# Side-chain choices in a minibinder against YcnE

The starting design was a 79-residue minibinder, modelled with its first helix lying across the putative monooxygenase YcnE from Alphaproteobacteria. All structures and binding outcomes here are computed predictions, not measurements.

Target sequence: MIVITGQAAIAADKLEAFRPVAERQVTLSRKEEGCLNYGYYEDAMAPGTFLFYEEWKDQAAVDFHFAQAYCLEFMAAAGDLSSTPPKVNIHQVENTQVIG

Starting design: QWPDPPGLSIRRVETDRDADGRPIIVVEFVLDGRPKELIIEVDEGILAFAPTVARVAIVLNLEELRRSGDPRNVVNLRR

Along the binder helix, I46, F49 and V53 gathered around target M75, while T52 and V56 lay against target F66. Binder G45 and L60 met the target at either end of this row, and W2 reached it from a loop. Each variant was built on the best design so far, called the reference, and compared with it.

## The helix face and the N-terminal loop

The first variant was A48Y+F49L. Binder A48 had touched target P85, and F49 had rested among target M75, A78, P86 and V88. Engineered into the reference, the pair roughly preserved predicted binding and was not kept. L49 retained only target M75 and V88, while Y48 hydrogen-bonded to the M75 backbone and contacted M75, G79, P86 and V88. Binder V56 also gained target A67. The tyrosine may have made up for the lost phenyl ring.

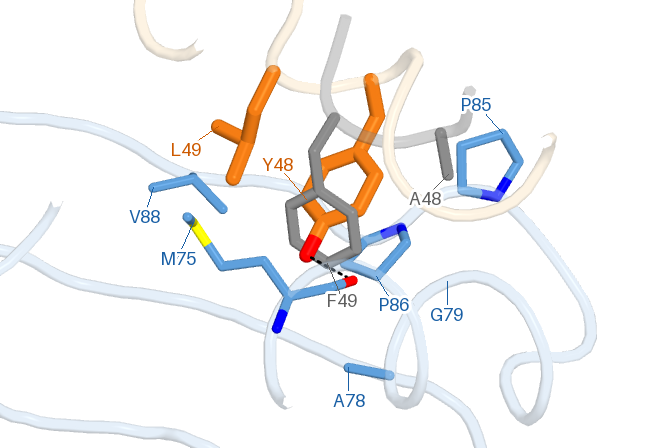
A48Y+F49L near target M75, P86 and V88, with old side chains gray, new ones orange and target residues blue. Each close-up shows one of several predicted models, with close polar atoms joined by dashes; the text goes by what most predictions agree on, which may be fewer bonds.

I46Y put a phenol ring where isoleucine had met target M75 and A76. Introducing it gave looser predicted binding. No reliable pose emerged, but the ring may have been too large for this spot.

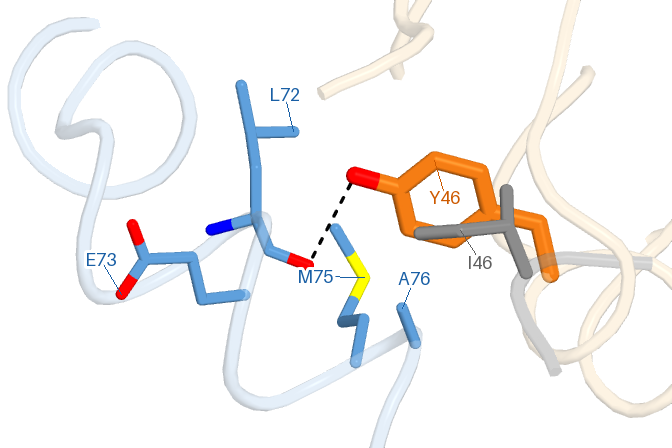
I46Y beside target L72, M75 and A76.

A48N+F49M placed an amide by target P85 and a flexible chain where the ring had bridged target M75 and V88. Applied to this binder, the pair was predicted to be detrimental. Its placement was uncertain, and either added polarity or the missing ring could have been responsible.

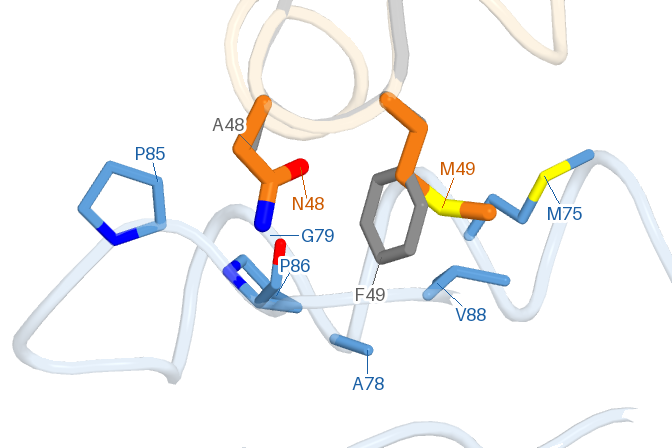
A48N+F49M overlaid on the reference pose, near target M75, P85 and V88.

W2L+I46Y combined the tyrosine at 46 with a smaller residue at 2, where tryptophan had touched target Q59 and I90. The variant's computed binding underperformed the reference, with no dependable structure. Since I46Y had been unfavorable alone, the leucine's effect remained unknown.

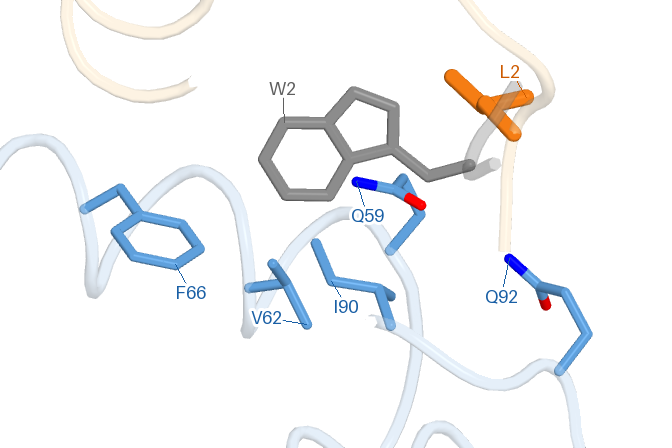
W2L overlaid on the reference pose, near target Q59 and I90.

V56W greatly enlarged a side chain that had rested on target F66. The predicted affinity trailed that of the reference. The contacts could not be assigned, though an indole plausibly crowded the facing helices.

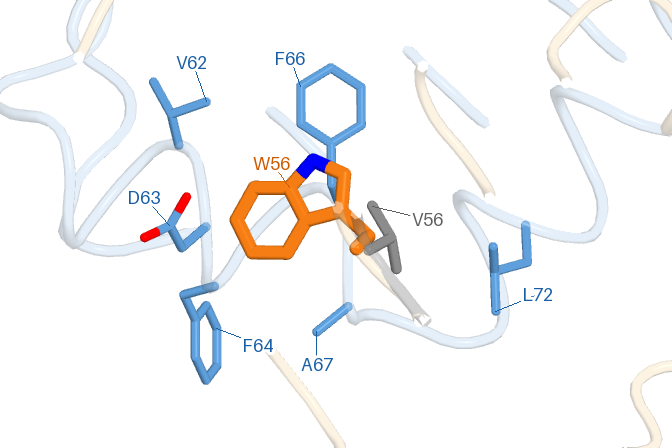
V56W overlaid on the reference pose, near target F66 and A67.

I46R+F49Y added a charge and a hydroxyl at two positions that had made nonpolar contact with target M75. The computed verdict was reduced binding, without a clear pose. Burying either polar group without a partner could have been costly.

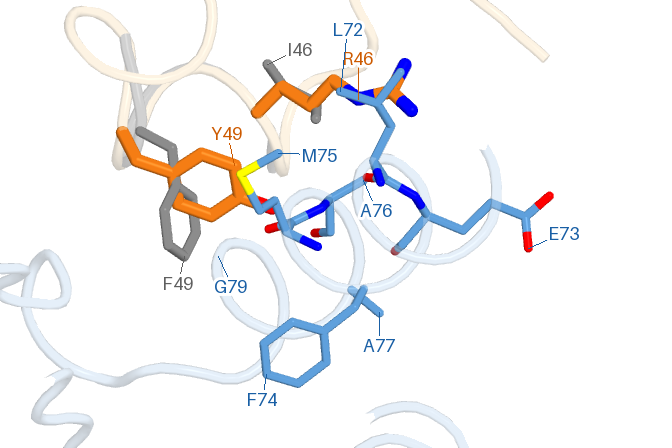
I46R+F49Y overlaid on the reference pose, near target M75 and A76.

G45P replaced the glycine whose backbone had hydrogen-bonded to target D80. Built into the reference, it loosened predicted binding. The geometry was unresolved, but proline adds bulk and lacks an amide hydrogen, either of which might have disrupted that bond.

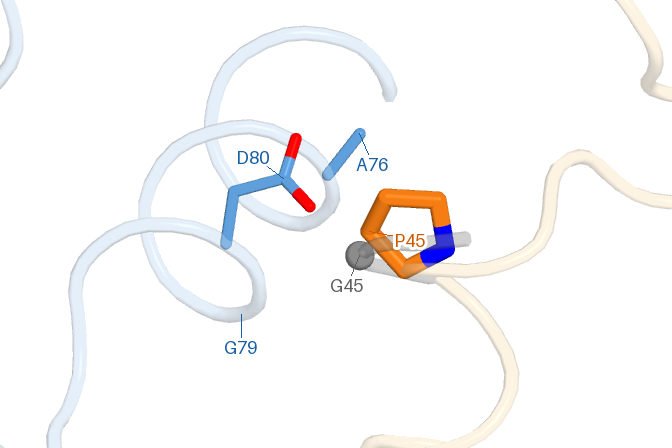
G45P beside target A76, G79 and D80.

F49L+V53F moved the aromatic ring one helical turn, between two positions that had both touched target M75. With these changes, modelled binding was looser and the pose doubtful. F53 apparently did not offset the smaller leucine as Y48 may have done.

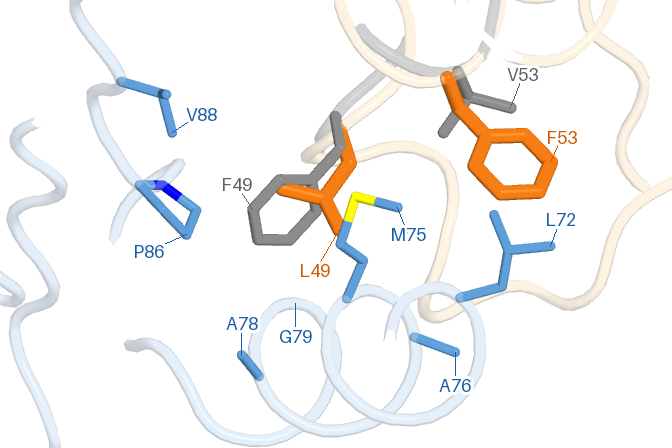
F49L+V53F overlaid on the reference pose, near target L72, M75 and V88.

V56A trimmed the valine against target F66 to a methyl group. The change was predicted to be beneficial, and this variant became the reference. A56 still touched F66, so the contacts alone did not explain the gain. Alanine favors helices more than valine does and may also have fitted the gap more easily.

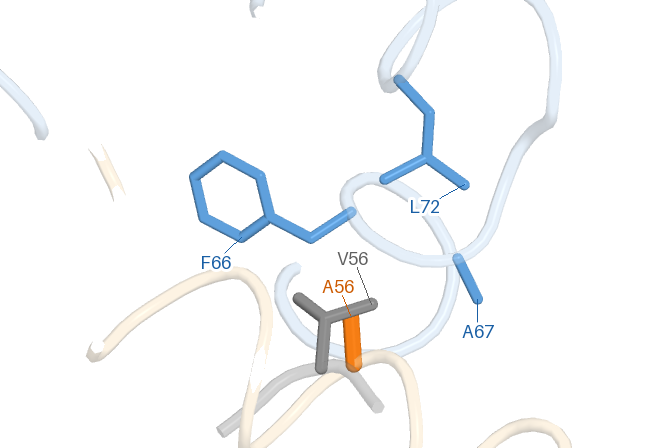
V56A beside target F66, A67 and L72.

## The polar contacts and the nonpolar center

R55K changed an arginine that had lain against target Q59 and formed a salt bridge with target D63. The variant's predicted binding fell below the reference, and its pose was unreliable. Because the charge was conserved, arginine's reach or its forked hydrogen-bonding group probably mattered.

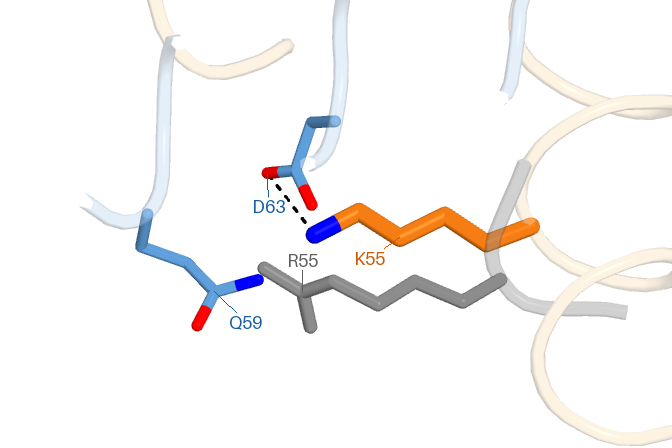
R55K beside target Q59 and D63.

G45Q+R55K paired that lysine with a glutamine in place of the glycine bonded to target D80. The computed affinity trailed the reference by a wide margin. No trustworthy structure resulted, but the drop exceeded that of R55K alone, suggesting little room for a side chain at 45.

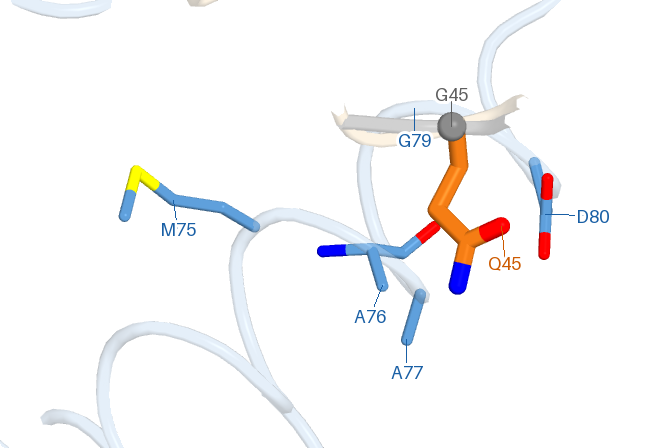
G45Q overlaid on the reference pose, near target A76, G79 and D80.

A56L+L77A enlarged the residue facing target F66 and shortened a loop leucine that had touched target L72. The verdict was reduced predicted binding, with the arrangement left uncertain. Crowding at 56 would agree with the earlier variants, although lost loop contact could also have contributed.

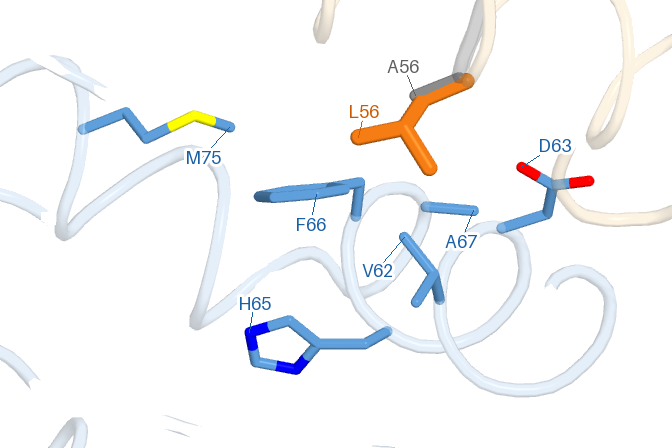
A56L overlaid on the reference pose, near target F66 and A67.

G45R+I46V put a long cation beside target D80 and shortened the side chain on target M75 and A76. Engineered into the reference, the pair sharply loosened predicted binding and gave no settled pose. Any attraction to D80 seemingly failed to outweigh added bulk at 45, reduced packing at 46, or both.

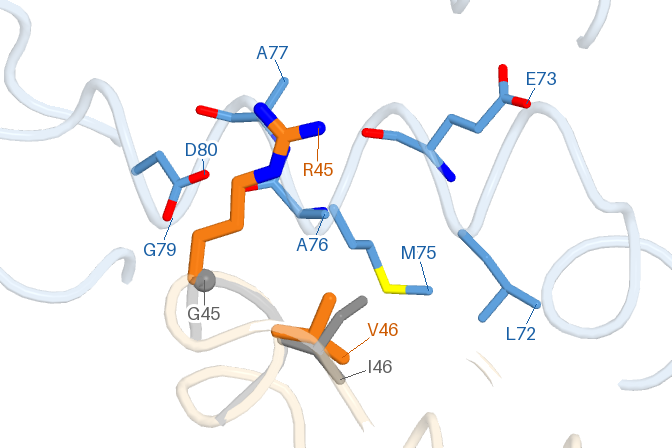
G45R+I46V overlaid on the reference pose, near target M75, A76 and D80.

F49W expanded the ring that, in this reference, sat among target M75, P86 and V88. Introducing it led to looser computed binding. The indole could not be placed with confidence and may have been too broad for the hollow.

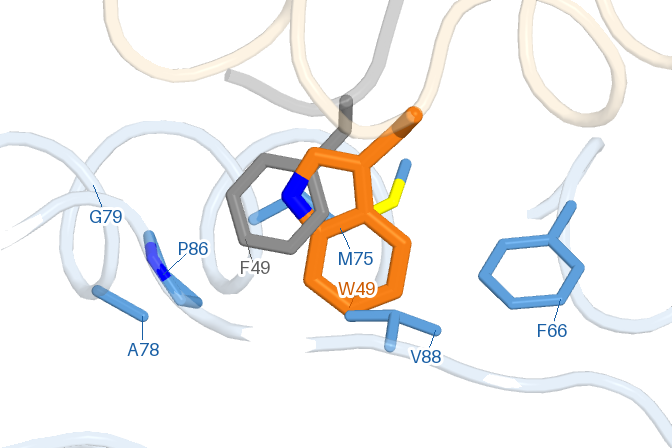
F49W beside target M75, P86 and V88.

F49W+L60F added a second aromatic change, where leucine had touched target A67. This combination was predicted to be detrimental, and its contacts were undetermined. F60 evidently did not rescue the tryptophan.

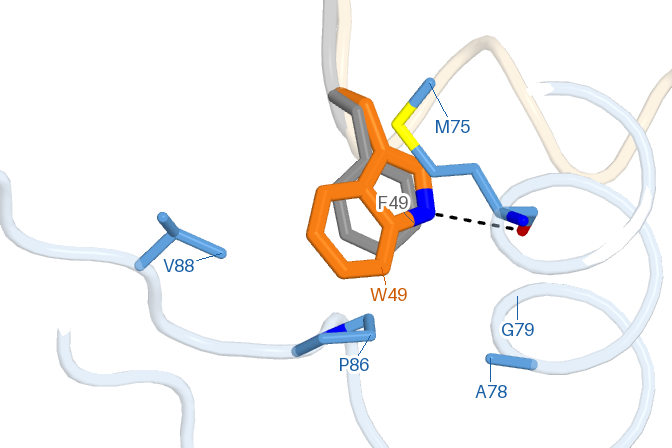
F49W in the paired variant, near target M75, A78 and V88.

## The interface edges and the surface around target L72

W2K+E44I changed the loop tryptophan, then resting on target Q59, and a glutamate that had only grazed target D80. The variant's predicted binding paralleled the reference, and it was set aside. K2 lay along target I2, Q59 and I90, while I44 remained marginal. Neither original side chain appeared essential, though opposing effects could have cancelled.

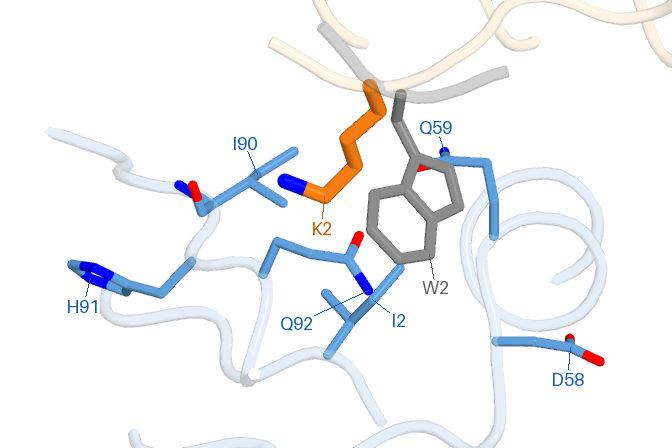
W2K beside target I2, Q59 and I90.

W2M+I46H replaced the tryptophan on target Q59 and the isoleucine on target M75 and A76. The predicted affinity far exceeded that of the reference, and both changes were carried forward. H46 kept both neighbors and added a hydrogen bond to the backbone of target L72, whereas M2 made no consistent contact. Binder A48 also gained target P86, and binder T52 gained target M75. The new bond was a plausible cause, but neither change was tested alone.

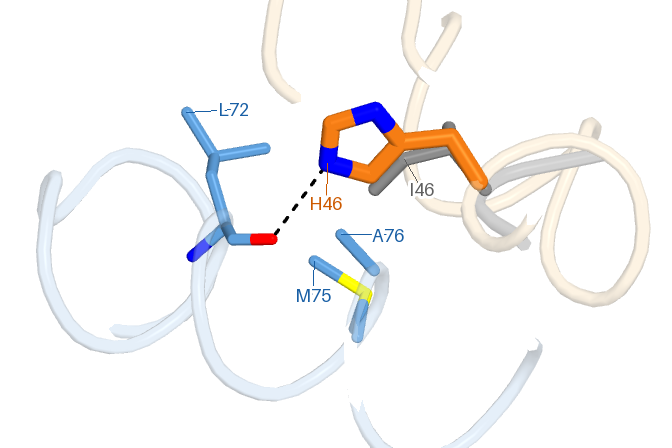
I46H beside target L72, M75 and A76.

H46F exchanged the imidazole bonded to target L72 for a phenyl ring. The computed verdict was greatly reduced binding, with no convincing pose. Phenylalanine is larger and its ring cannot donate that bond, which suggested that histidine's size and polarity counted for more than aromaticity.

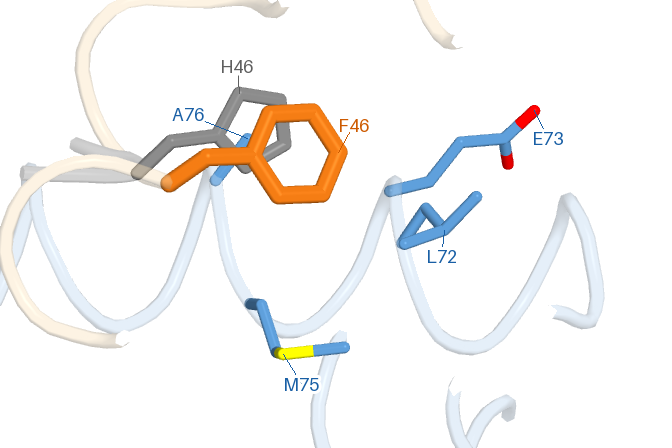
H46F beside target L72, M75 and A76.

T52I+L60R changed a threonine lying on target F66 and M75, and a leucine that by then only brushed target A67. Engineered into the reference, the pair tightened predicted binding and was kept. I52 held both neighbors and reached target V88. R60 hydrogen-bonded to the backbone of target A67 and lay against A67 and L72, while binder V53 also gained L72. Fuller nonpolar packing and the added bond may both have helped.

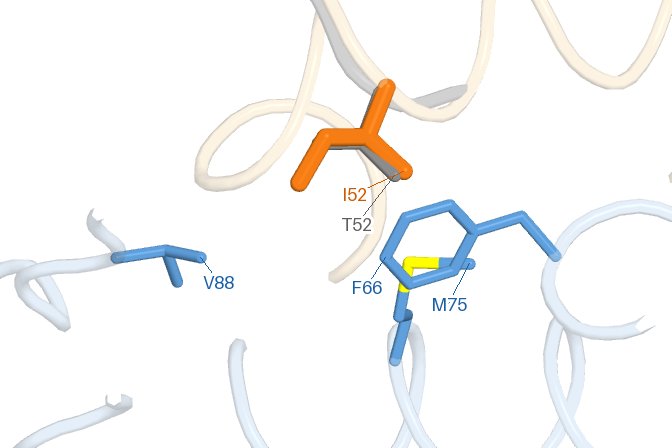
T52I beside target F66, M75 and V88.

## The whole interface

This last variant was the best overall. It carried W2M+I46H+T52I+V56A+L60R, had a confidently modelled interface, and was predicted to bind far better than the start.

Final design: QMPDPPGLSIRRVETDRDADGRPIIVVEFVLDGRPKELIIEVDEGHLAFAPIVARAAIVRNLEELRRSGDPRNVVNLRR

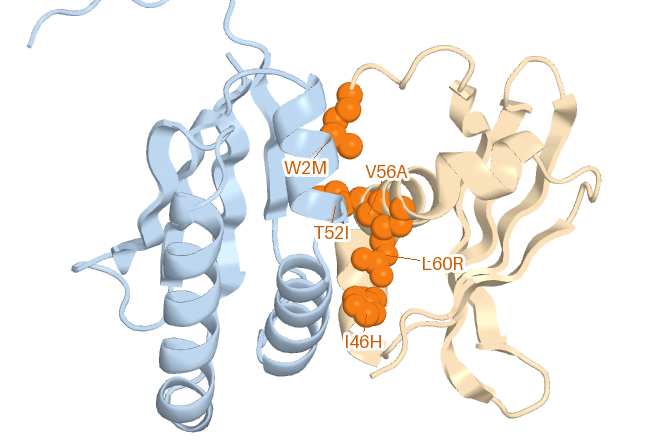
The final complex, with the target pale blue, the binder pale orange and side chains that differ from the start as orange spheres.

The predictions favored a helix that covered target F66, M75 and V88 with closely sized nonpolar side chains: phenylalanine at binder position 49, isoleucine at 52, valine at 53 and alanine at 56. Polar contacts flanked this center, from the binder's G45 backbone to target D80, H46 to the target L72 backbone, R55 to target D63, and R60 to the target A67 backbone. Support for I52 and R60 came only as a pair. Binder position 2 seemed more tolerant, although M2 touched target Q59 and I90 in the final model.

The predictions argued against replacing glycine at 45, using tyrosine or phenylalanine at 46, enlarging 49 to tryptophan, substituting lysine at 55, or adding bulk at 56.